# Tuning a minibinder against a MarR family regulator

The target was a DNA-binding MarR family transcriptional regulator from Microlunatus.

Target sequence: MTDLPDTLGFHLMRLGRAAGDRYADRLARLGLRPLHVRLLTAIRVAERAPQNEYAADLGMTSGSVVRLADDLERLGAIVRERDTDDRRRQFLVLTPIGEALLRNAVQAAIELDKELTRDLSAPAHARLARTLKRIGATLT

Starting minibinder: SLEEAREALVKYREKLLEELIEAGVSPEKIARARNIFSIVIDDLDISDLEETKEAFRQYVDQIKKEN

Nothing was measured in a lab: every structure and every change in binding is a model's prediction.

## The patch around target L75 and I97

The first mutant, with V to L at position 40 and Y to R at position 59, was predicted to engage the target far less strongly than the starting binder. On the binder's second helix, V40 had rested against target I97 and A100. On its third, Y59 had covered target R74, L75, G76 and I97. The mutant could not be placed reliably on the target. Arginine may have been a poor match for a greasy patch beside a positive charge, though the bulkier leucine could also have contributed. The starting design remained the parent sequence, the best so far and the base for further mutations.

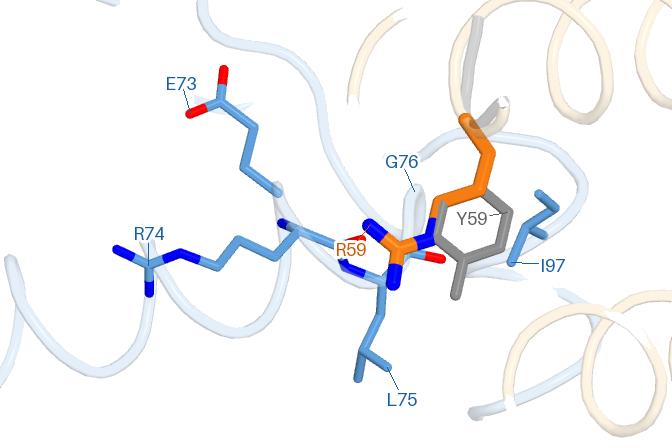
Y to R at binder position 59, overlaid on the parent's pose, with the old side chain gray, the new one orange and target E73, R74, L75, G76 and I97 blue. Dashes in these pictures mark polar contacts in a single prediction; the text follows the consensus of the predictions, so the two can differ.

Changing I to N at position 39 and Y to V at position 59 greatly weakened predicted binding. Binder I39, on helix 2, had only grazed target L30, L101 and N104. Asparagine made that position polar, while valine removed the broad ring at position 59. Either could have cost hydrophobic contact, but no convincing complex emerged to show how, and both were dropped.

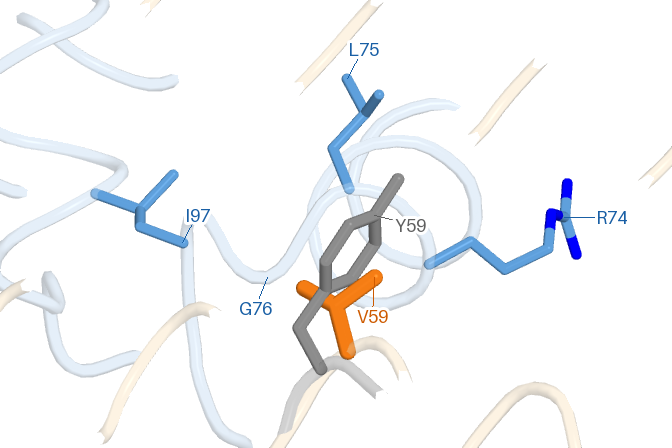
Y to V at binder position 59, with target R74, L75, G76 and I97.

## Along the binder's third helix

Q to R at position 62 made the binder a better predicted partner for the target. The glutamine had found no steady contact, whereas the arginine lay against target E73. A long, positive side chain plausibly suited this acidic neighbor. The gain came even though binder Y59 lost its contacts with target R74, G76 and I97, keeping only L75. This mutant became the parent sequence.

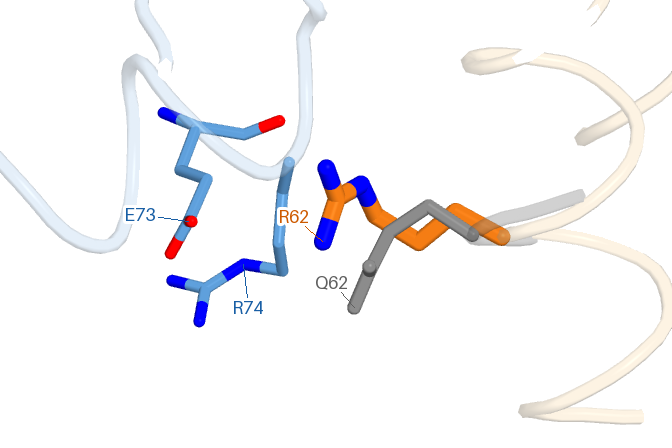
Q to R at binder position 62, with target E73 and R74.

The mutant with R to N at position 62 was predicted to engage the target less strongly than its new parent. Where binder R62 had met target E73, there was now a short, neutral amide, and the binding arrangement became uncertain. With both glutamine and asparagine trailing arginine, reach, charge or both probably mattered here. R62 stayed.

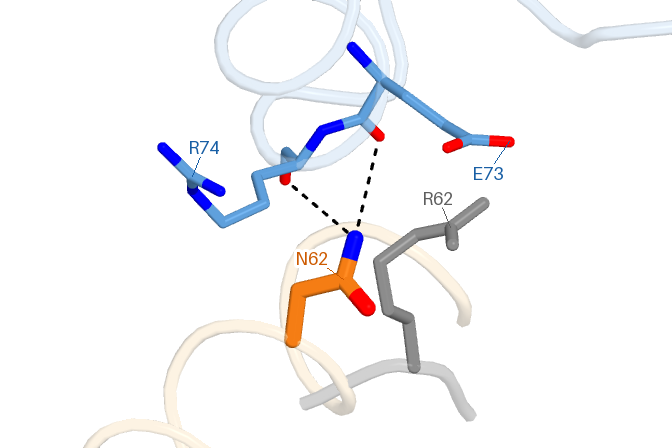
R to N at binder position 62, with target E73 and R74.

In the model, F to W at position 56 sharply weakened binding. Binder F56 had pressed against target I97, and the tryptophan mutant had no dependable placement. Both residues are aromatic, but tryptophan's fused rings are larger and carry a polar NH. The space may have been too tight for them, so even this conservative-looking swap was left behind.

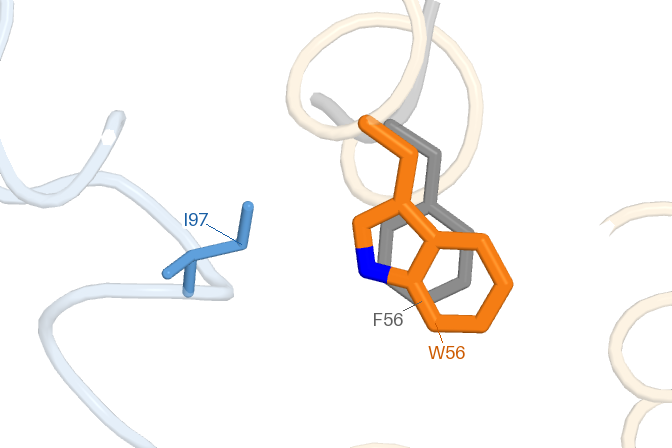
F to W at binder position 56, with target I97.

## The hydrophobic face of the binder's second helix

Together, I to L at position 39, V to W at position 40 and D to I at position 43 left the binder with far lower predicted potency. In the parent sequence, binder I39 now sat firmly against target L30, L101 and N104, and binder V40 against target I97 and A100. Binder D43 touched target A100 and formed a salt bridge with target R103. The mutations reshaped one side chain, greatly enlarged another and removed the charge needed for that bridge. No clear complex was predicted, and the loss could not be assigned to any one change.

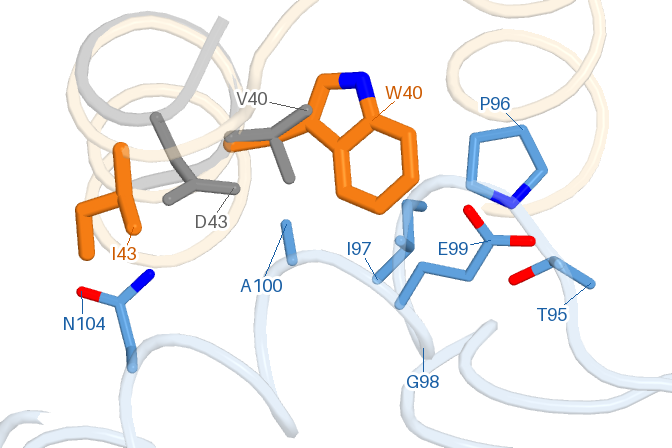
V to W at binder position 40 and D to I at position 43, overlaid on the parent's pose, with target residues including P96, I97, A100 and N104.

With I to Y at position 36 and R to N at position 62, the binder was predicted to engage the target much less strongly than the parent sequence. Binder I36 had brushed target L75 and I97, and the mutant's contacts could not be established. Asparagine at position 62 had already been unfavorable alone. The larger drop here suggested that the bulky tyrosine added a penalty of its own.

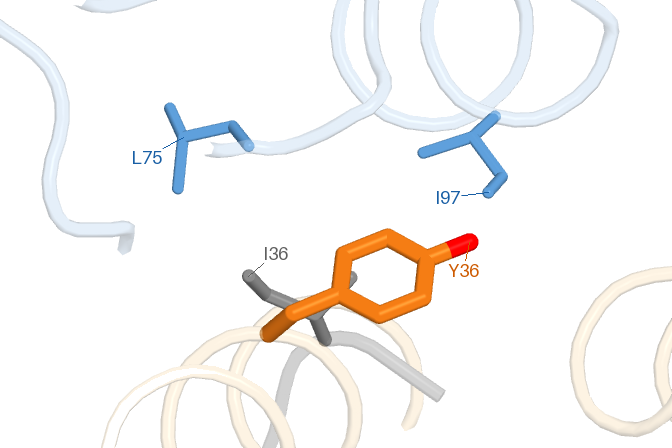
I to Y at binder position 36, with target L75 and I97.

Introducing I to V at position 39 and V to M at position 40 weakened modelled binding. This time the complex was clear enough to inspect. Binder V39 kept target L30 and N104 but traded L101 for A100, while binder M40 kept target I97 and lost A100. Elsewhere on helix 2, binder R32 gained target L30 and G31, and binder I36 also reached target L30. On helix 3, however, binder A55 lost target P96 and binder F56 lost target I97. The binder may have shifted to favor one helix at the other's expense. The parent sequence was unchanged.

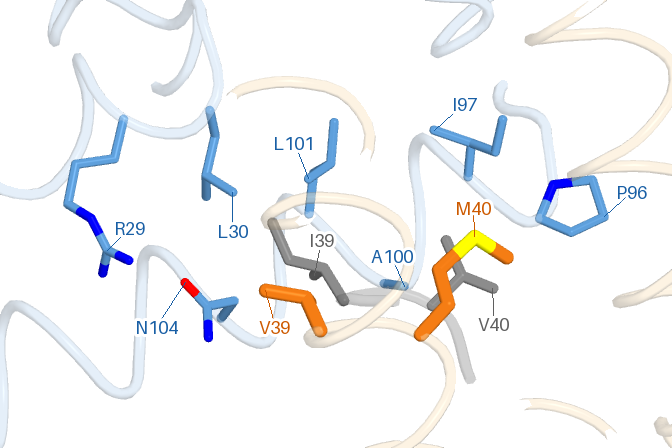
I to V at binder position 39 and V to M at position 40, with target R29, L30, P96, I97, A100, L101 and N104.

## The target helix from P96 to N104

A to W at position 55, paired with F to I at position 56, made the binder much less potent in the prediction. Binder A55 had nestled against target P96 and I97, with binder F56 also on I97. The pair put a very large side chain where a tiny one had fitted and removed the ring next door. Crowding was a reasonable guess, but the model offered no trustworthy arrangement to confirm it.

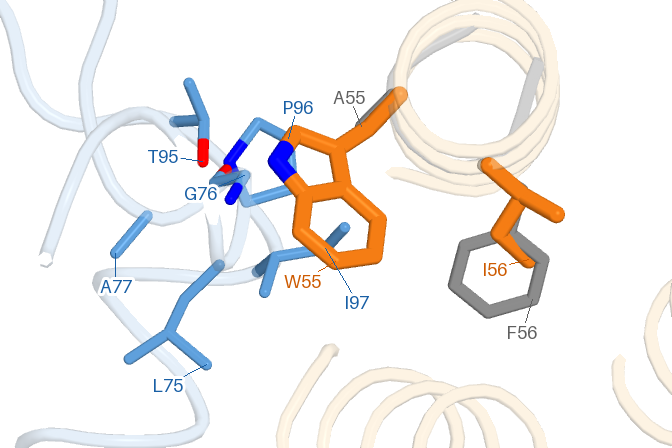
A to W at binder position 55 and F to I at position 56, overlaid on the parent's pose, with target residues including L75, G76, P96 and I97.

The mutant carrying I to V at position 39 and E to Y at position 51 was expected to engage the target far less strongly than the parent sequence. Valine shortened the binder side chain that had reached target L30, L101 and N104. Tyrosine put a rigid ring on helix 3, where binder E51 had leaned on target P96. The new contacts were unresolved, and neither mutation was tested alone.

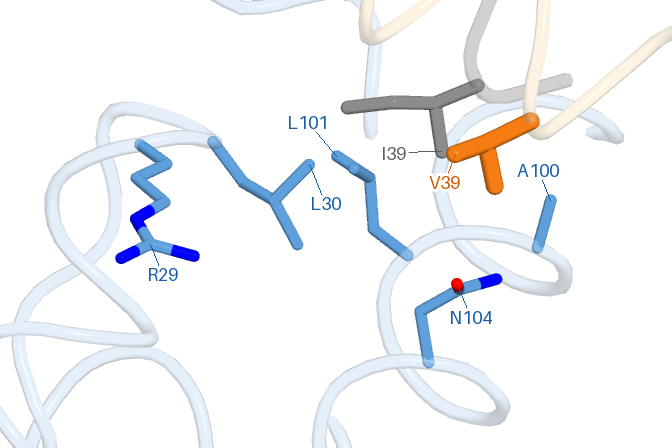
I to V at binder position 39, with target R29, L30, A100, L101 and N104.

On its own, D to E at position 43 greatly weakened computed binding. Binder D43 had lain against target A100 while pairing with target R103. Glutamate kept the negative charge and added just one methylene group, yet the model no longer settled on a bound position. Charge alone was apparently not enough, and aspartate's shorter reach may have been what let it make both contacts.

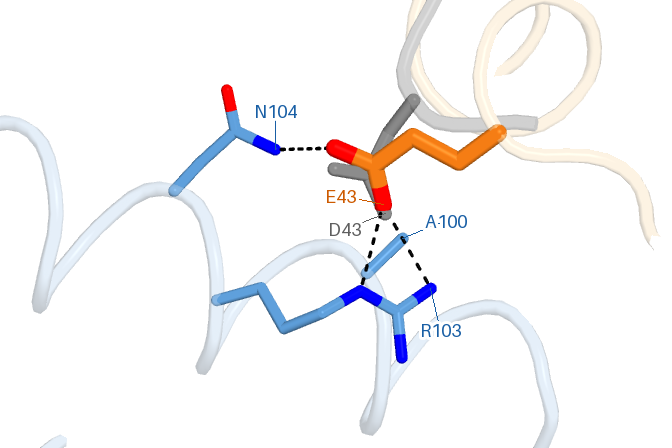
D to E at binder position 43, with target A100, R103 and N104.

A to V at position 55 rendered the binder far less potent than the parent sequence, according to the model. Alanine's lone methyl group had fitted against target P96 and I97, and the valine mutant had no well-defined fit. Valine branches close to the backbone and is less comfortable in a helix, so it may have held the surfaces apart or strained the binder. Alanine was retained.

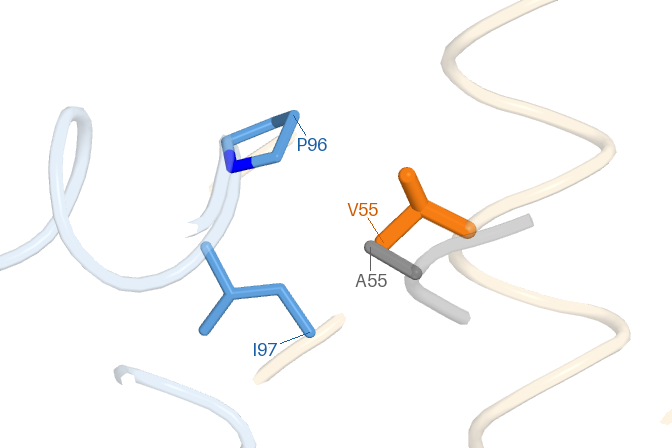
A to V at binder position 55, with target P96 and I97.

The mutant combining V to M at position 40 with E to V at position 51 was predicted to engage the target less strongly than the parent sequence. It altered the binder residues facing target I97 and A100 and target P96, respectively, and its placement was uncertain. Every mutant with a larger residue at position 40 had now fallen behind. That hinted at a valine-sized space, although each had carried other mutations too.

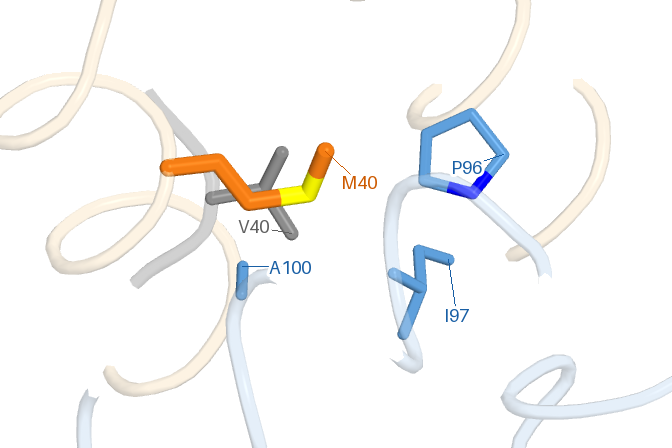
V to M at binder position 40, with target P96, I97 and A100.

## Around target L75 and the rim

In the prediction, I to L at position 39 with E to Y at position 66 weakened binding. Leucine moved the branch point of the binder side chain facing target L30, L101 and N104. Binder E66, near the end of helix 3, had only skimmed target R74. A preference for isoleucine's shape would fit all the position 39 mutants, but with no reliable complex or isolated mutation, that remained an inference. Neither change was kept.

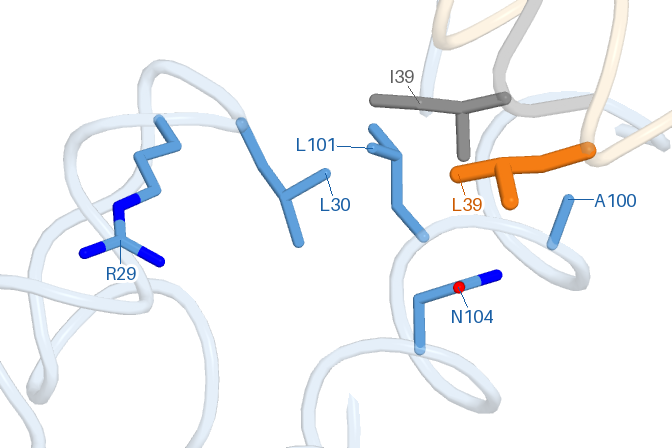
I to L at binder position 39, with target R29, L30, A100, L101 and N104.

R to Q at position 32 and Y to F at position 59 raised the binder's predicted potency above that of the parent sequence. On helix 2, binder R32 had lacked a steady partner, while Q32 lightly touched target L75. Binder Y59 had been resting on target L75 alone, and F59 covered target L75, G76 and I97. Shedding the hydroxyl may have let the ring settle more fully onto this largely nonpolar patch, though the credit belonged to the pair. Both mutations entered the parent sequence.

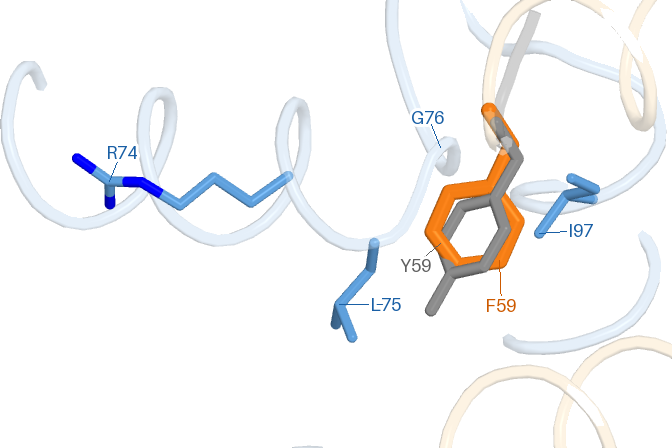
Y to F at binder position 59, with target R74, L75, G76 and I97.

The mutant with E to A at position 51 and E to D at position 66 was predicted to engage the target more strongly than that parent. Binder A51 only grazed target P96, where the glutamate had made fuller contact, and binder D66 gave up the faint touch on target R74. These reduced contacts did not explain the gain. Both mutations were carried forward.

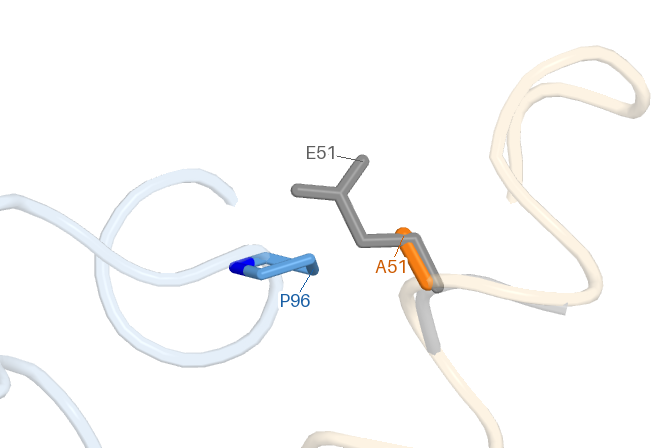
E to A at binder position 51, with target P96.

Combining Q to E at position 32, F to M at position 37 and T to V at position 52 strengthened predicted binding. Binder Q32 had by now settled against target L75, and E32 let that contact go. Binder position 37, on helix 2, had no steady target contact before or after, while position 52, on helix 3, still just brushed target P96. The new contact came from unchanged binder I36, which reached target L101. A subtle repacking of the binder might have been responsible, but no single mutation could be credited. All three were kept.

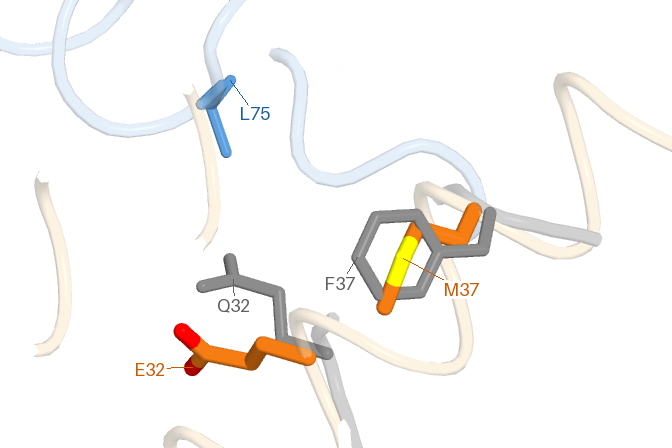
Q to E at binder position 32 and F to M at position 37, with target L75.

## The whole interface

That last mutant was the best design overall, with a confidently modelled interface and far better predicted binding than the start. It differed from the starting binder in carrying E32, M37, A51, V52, F59, R62 and D66.

Final minibinder: SLEEAREALVKYREKLLEELIEAGVSPEKIAEARNIMSIVIDDLDISDLEAVKEAFRQFVDRIKKDN

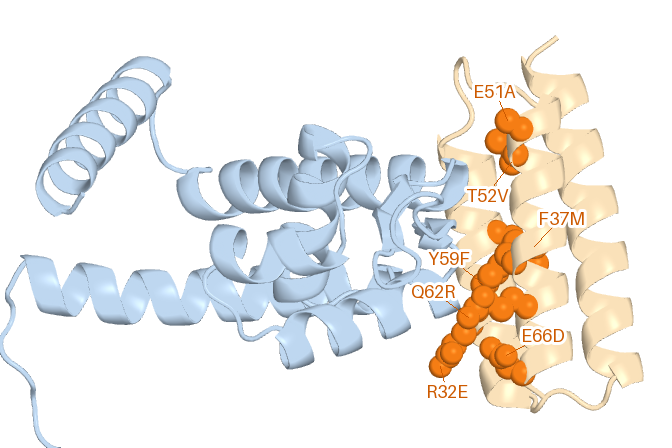
The final complex, with the target pale blue, the binder pale orange and the side chains that differ from the start as orange spheres.

The predictions favored a closely fitted hydrophobic center built from two binder helices. On helix 2, I36 met target L75 and L101, I39 met target L30, L101 and N104, and V40 met target I97 and A100. These branched aliphatic residues appeared worth preserving, although their replacements were only tested in combinations. On helix 3, the model preferred tiny alanine at position 55 against target P96 and I97, and phenylalanine at position 56 against target I97. At position 59 it favored designs with an aromatic ring over target L75, G76 and I97, with phenylalanine in the best of them.

Around that center, the predictions favored polar side chains of a particular reach: a short aspartate at binder position 43 and a long arginine at position 62. In the final model, binder D43 formed a salt bridge with target R103 and a hydrogen bond with target N104, while binder R62 formed a salt bridge with target E73. Binder N35, never mutated, made a hydrogen bond to the backbone of target R29.

The clearest things to avoid were extra bulk at binder positions 55 and 56, a longer acid at 43 and a neutral amide at 62. Mutants that enlarged position 36 or 40, replaced I39 or removed the ring at 59 also had weaker predicted binding. The model left more room for change at the binder's periphery, at positions 32, 37, 51, 52 and 66, where the best design made little or no contact with the target.